Designing a minibinder against Soj

Soj, the sporulation initiation inhibitor protein, is a bacterial ATPase of the ParA family, known for its role in chromosome partitioning.

Target sequence: MKIVTVSNQKGGVGKSTTAVHLAMALREKGMRVVFVDLDPQANATKTLTVSGSPVALAASALFGVEPFSLAAGDAITLIEADPLMADMERADPAVLANFKKQVATLASEFDFCIIDTPPTLGLRMTAALIVANYVLSPIELEEYSIDGIEKMLKTVFGVKNKWNPDLNFLGMLPNRFNPRSEAQRETLKQLLSKYAHLLIAAKIGIRSSIPEALSEGKPVWHLKKTAAREAAKEFQEAFSIIFEKMGVAE

The site is a helix and the loops beside it, where charged and polar side chains surround a nonpolar patch. The starting binder, 91 residues long, meets it mainly with its third and fourth helices.

Starting binder: MKALTKEEKEELISEFREYVKENYPESDAEIVLNYLDNKDDVEELVNSVYVLFGDFDDDDFDDDDDDDDDDAMLFIRVFIKFLAYLKKKKR

All the structures and binding outcomes here come from computation, and none from experiment. Each design is made from, and compared with, the best one so far, called the template. Changes are always to the binder.

Design 1. Changing Leu45 to Tyr makes predicted binding weaker. Leucine, in the third helix, rests against Soj's Leu192, whereas tyrosine lies against Ala196. The binder's Glu44 also leaves Soj's His197, and its Arg77 loses a salt bridge to Glu186. The ring may be too bulky to sit where leucine does.

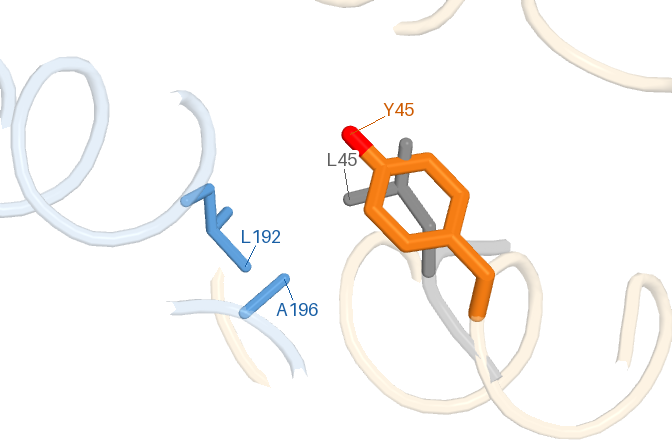
Leu45 to Tyr beside Soj's Leu192 and Ala196, with the old side chain in gray, the new one in orange and target residues in blue. The close-ups each come from a single predicted structure, whose polar contacts are dashed; only those that persist from model to model count as bonds in the text.

Design 2. Leu45 to Gln, Asp62 to Glu and Ile76 to Asn together rank far lower, and the complex can no longer be modelled reliably. In the template, Leu45 and the fourth helix's Ile76 both cover Soj's Leu192, while Asp62 sits in a loop near the like-charged Glu182. Putting polar amides over a leucine is a plausible cause, though no change is tested alone.

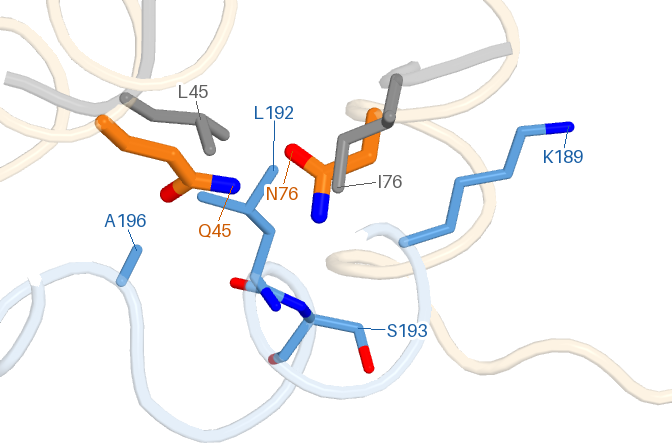
Ile76 to Asn and Leu45 to Gln, with Soj's Lys189, Leu192, Ser193 and Ala196.

Design 3. With Val49 to Ala, the ranking is about the same. Either side chain only grazes Soj's Leu192 from the third helix, which may be why trimming it matters little, even though the binder's Leu52 loses touch with that leucine. The template keeps valine.

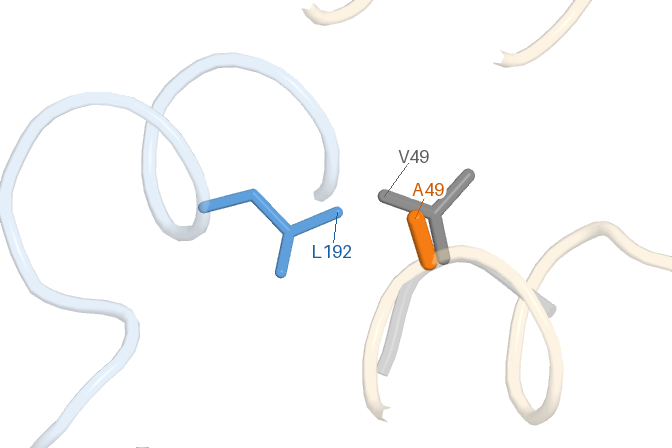
Val49 to Ala next to Soj's Leu192.

Design 4. Met73 to Leu leaves predicted binding essentially unchanged. This fourth-helix position still leans on Soj's Lys189 and now reaches Ser193. The binder's Asp64 gains a salt bridge to Lys189, and its Asp62 moves away from Glu182. Both look favorable, yet bring no clear gain, and methionine stays.

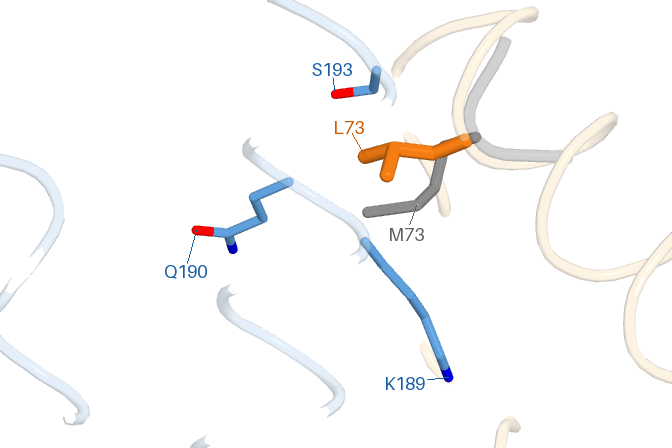
Met73 to Leu among Soj's Lys189, Gln190 and Ser193.

Design 5. Combining Phe53 to Tyr, Phe56 to Tyr and Met73 to Arg gives weaker predicted binding. Tyr53 keeps phenylalanine's partners along the Soj helix, and Tyr56, in the following loop, adds Soj's Phe177 and Leu188. However, Arg73 gives up Lys189 for Ser193, and the binder's Leu45 and Leu52 both come off Leu192. Charge repulsion or the lost nonpolar cover could be responsible, but the changes cannot be separated.

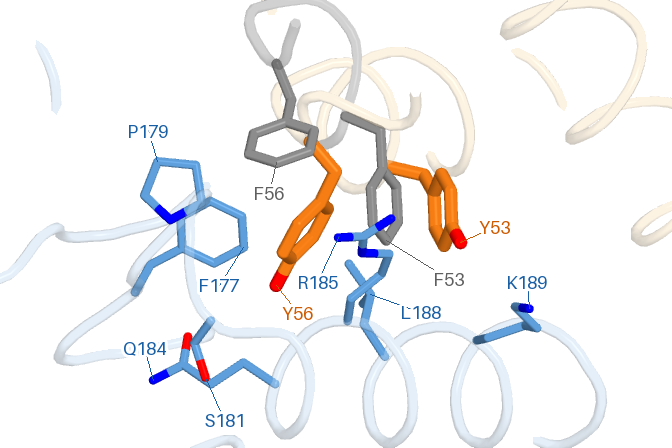
Phe56 to Tyr and Phe53 to Tyr, with Soj residues including Phe177, Pro179, Arg185, Leu188 and Lys189.

Design 6. Glu44 to Gln ranks level with the template and is not kept. Both side chains lie against Soj's His197 from the third helix, suggesting that this contact does not need a negative charge.

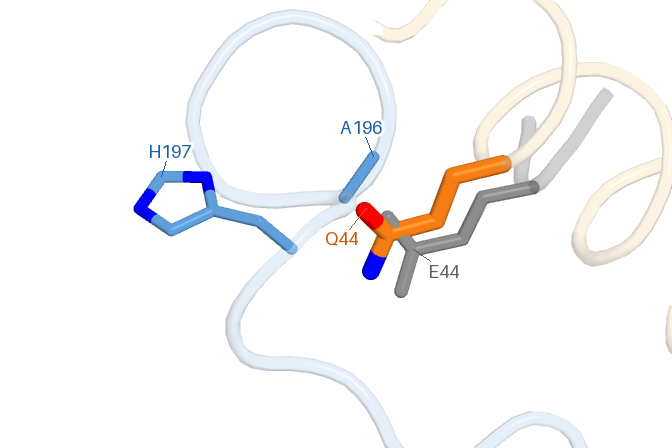
Glu44 to Gln near Soj's Ala196 and His197.

Design 7. Glu44 to Asp, Phe53 to Gln and Arg77 to Tyr make predicted binding much weaker, leaving no trustworthy model of the complex. The template's Phe53 lies across Soj's Arg185, Leu188, Lys189 and Leu192, a largely hydrocarbon surface that glutamine probably suits poorly. Tyrosine also cannot replace Arg77's salt bridge to Glu186, and aspartate has less reach toward His197. Any of these could contribute.

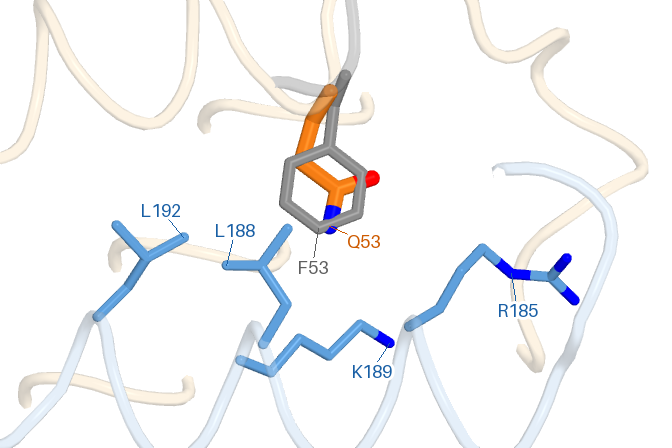
Phe53 to Gln facing Soj's Arg185, Leu188, Lys189 and Leu192.

Design 8. For Glu44 to Gln, Phe53 to Met and Ile76 to Val, the ranking hardly moves. Gln44 only brushes Soj, Met53 lets go of Arg185 but holds Leu188, Lys189 and Leu192, and Val76 keeps isoleucine's partners. The binder's Val49 closes on Leu192 as Leu45 and Leu52 withdraw. Positions 53 and 76 seem to tolerate these nonpolar substitutes, but the template stands.

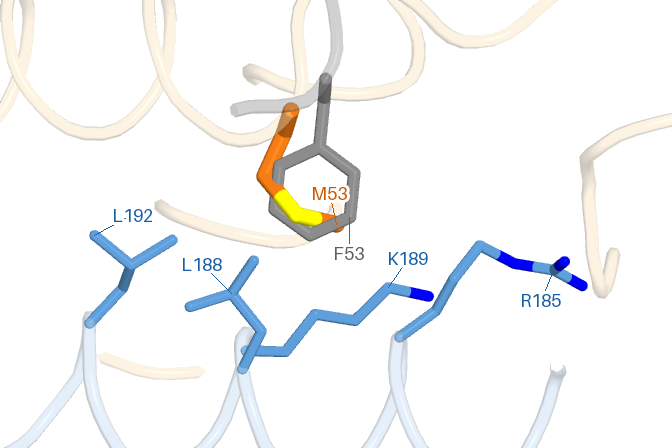
Phe53 to Met alongside Soj's Arg185, Leu188, Lys189 and Leu192.

Design 9. A design with Leu52 to Ile, Met73 to Gly and Ile80 to Tyr ranks much lower. Its placement on Soj is too uncertain to read contacts from. In the template, Leu52 nestles among Soj's Leu188, Leu192, Ala202 and Lys203, while Met73 and Ile80 flank Lys189. Isoleucine branches differently, glycine can destabilize a helix and tyrosine adds bulk, so the cause remains open.

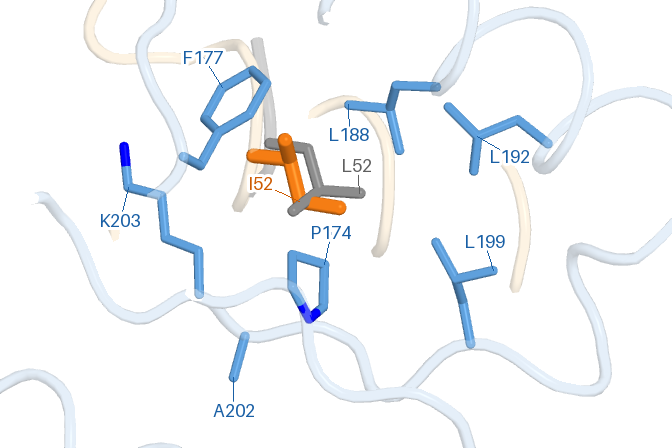
Leu52 to Ile, with Soj residues including Pro174, Leu188, Leu192, Ala202 and Lys203.

Design 10. Predicted binding is weaker with Ile80 to Met. Methionine still touches Soj's Lys189 from the fourth helix, and the binder's Leu52 gains a backbone hydrogen bond to Lys203. But Arg77, a turn away from the change, loses its salt bridge to Glu186. The more rigid isoleucine may help hold this stretch in position.

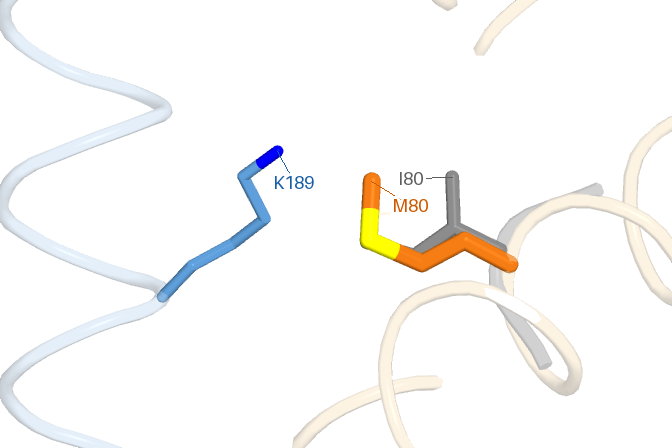
Ile80 to Met against Soj's Lys189.

Design 11. Leu52 to Tyr makes predicted binding stronger. From the third helix, tyrosine keeps Soj's Leu188, Leu192 and Lys203, trades Ala202 for Pro174, and forms a hydrogen bond to the backbone of Ile200. The pocket appears to suit a longer ring with a polar tip. That apparently outweighs losses elsewhere, including the backbone hydrogen bond from the binder's Val51 to Lys203. This design becomes the template.

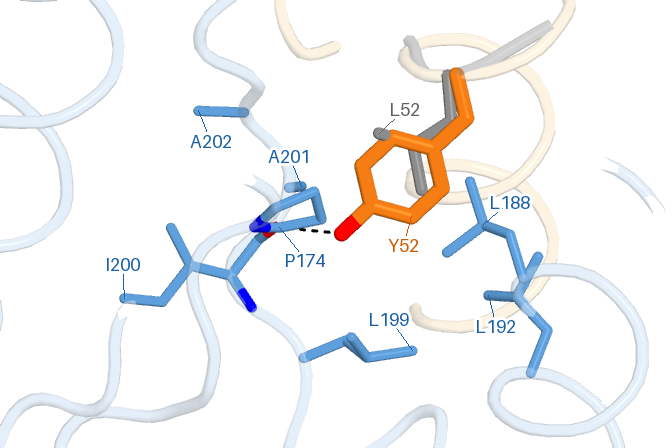
Leu52 to Tyr, with Soj residues including Pro174, Leu188, Leu192 and Ile200.

Design 12. Ile76 to Val makes no real difference to the ranking. The shorter side chain keeps Soj's Lys189 and Leu192 but drops Ser193, while the binder's Val49 and Phe53 settle onto Leu192. These shifts may offset each other, and the template retains isoleucine.

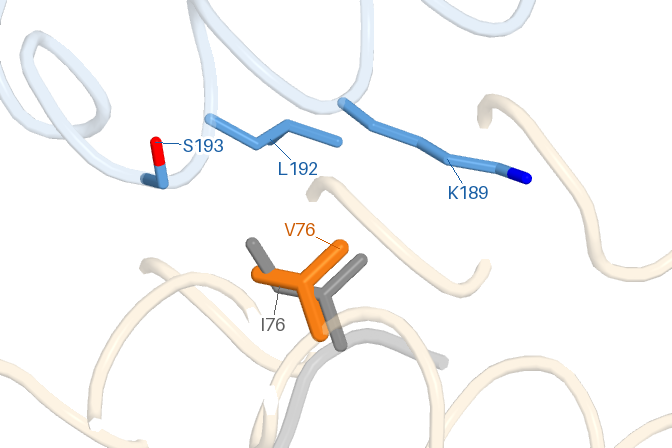
Ile76 to Val opposite Soj's Lys189, Leu192 and Ser193.

Design 13. After Ala3 to Pro, predicted binding is much as before. Alanine, in the binder's opening loop, has no lasting contact with the target, and proline only skims Soj's Ala201 and Ile241, probably too lightly to matter. The change is set aside.

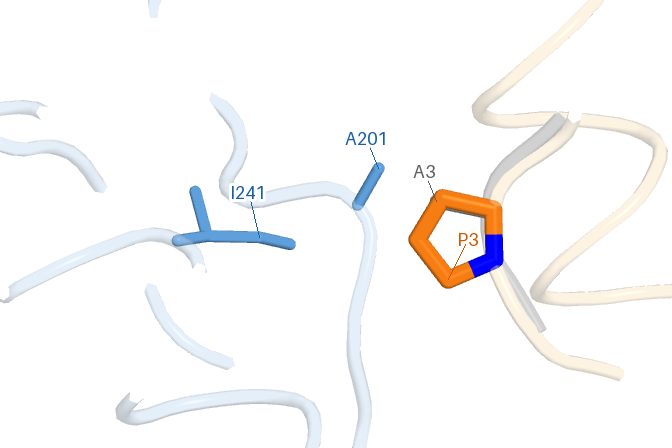
Ala3 to Pro near Soj's Ala201 and Ile241.

Design 14. Asn34 to Asp, Lys39 to Asp and Asp58 to Tyr rank on a par with the template. Position 34 is in the second helix and the others are in loops. None engages Soj consistently before or after, which fits the outcome, and the template is unchanged.

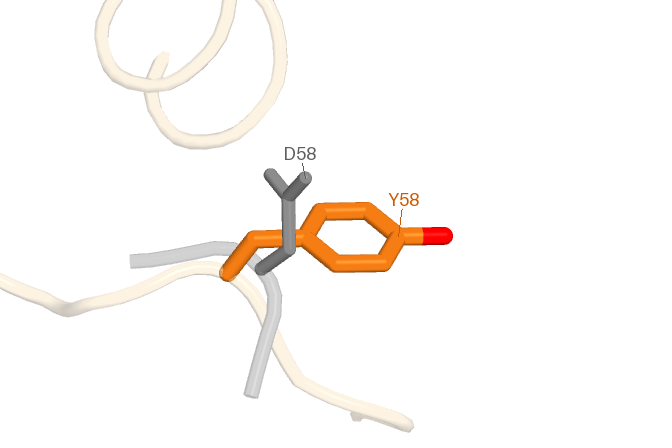
Asp58 to Tyr, with no Soj residue close enough to draw.

Design 15. Val49 to Ala, Asp58 to Tyr and Ile76 to Val together rank higher. Ala49 sits against Soj's Leu192, which valine only grazed, Val76 keeps isoleucine's partners, and Tyr58 stays clear of the target. The binder's Phe53 shifts from Lys189 to Leu192, and Glu44 returns to His197. Smaller side chains may let the helices seat more closely. Each change has appeared in a design with a neutral result, so none earns individual credit. All three enter the template.

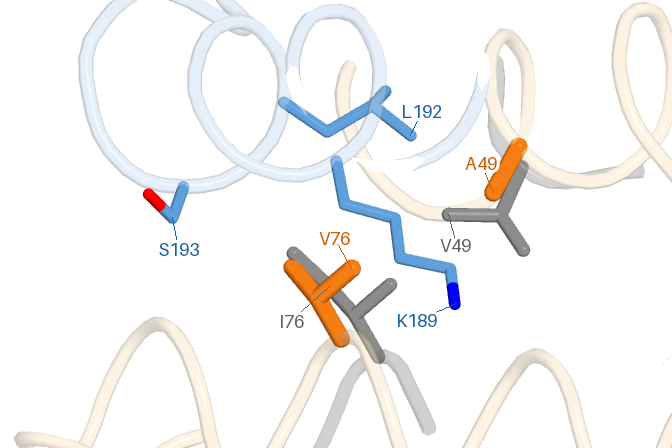
Ile76 to Val and Val49 to Ala, with Soj's Lys189, Leu192 and Ser193.

Design 16. Asn34 to Asp neither raises nor lowers the ranking appreciably. This second-helix position stays off the interface with either side chain, so the added charge has no obvious partner. Asparagine remains.

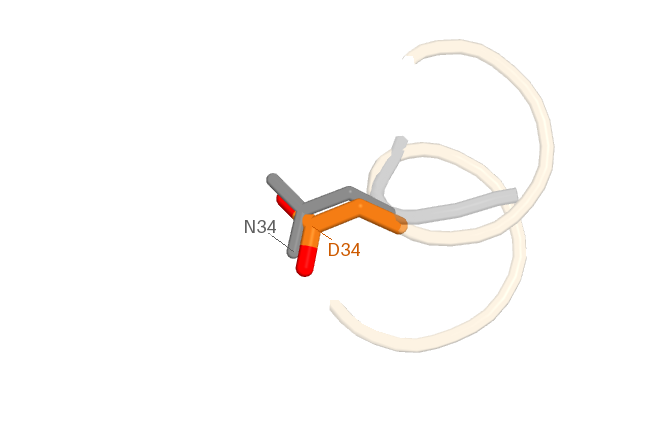
Asn34 to Asp, with no Soj residue near enough to show.

The best overall is design 15, which carries Val49 to Ala, Leu52 to Tyr, Asp58 to Tyr and Ile76 to Val. It ranks far higher than the starting binder, and its interface is predicted with confidence.

Final binder: MKALTKEEKEELISEFREYVKENYPESDAEIVLNYLDNKDDVEELVNSAYVYFGDFDYDDFDDDDDDDDDDAMLFVRVFIKFLAYLKKKKR

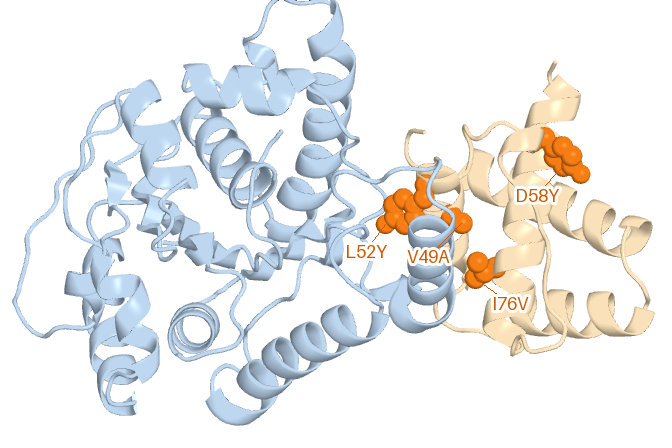
The final complex, with Soj in pale blue, the binder in pale orange and side chains that differ from the start as orange spheres.

So what does Soj want from a binder? The predictions favor nonpolar cover around its Leu188 and Leu192. The clearest preference is tyrosine at binder position 52, reaching Soj's Pro174 and hydrogen bonding to the Ile200 backbone. Around it, they favor leucine at 45, phenylalanine at 53 (methionine is tolerated in one combination), and the small Ala49 and Val76, which help only in a joint change with Tyr58.

Toward the edges, the favored design keeps Phe56 against Soj's Pro179 and Arg185, Met73 and Ile80 along Lys189, and Arg77 paired with Glu186. Position 44 accepts glutamate or glutamine, and the changes tried at 3, 34 and 39 matter little. The predictions argue against tyrosine at 45 and methionine at 80. They also discourage polar amides at 45, 53 and 76, though that evidence comes only from combined changes.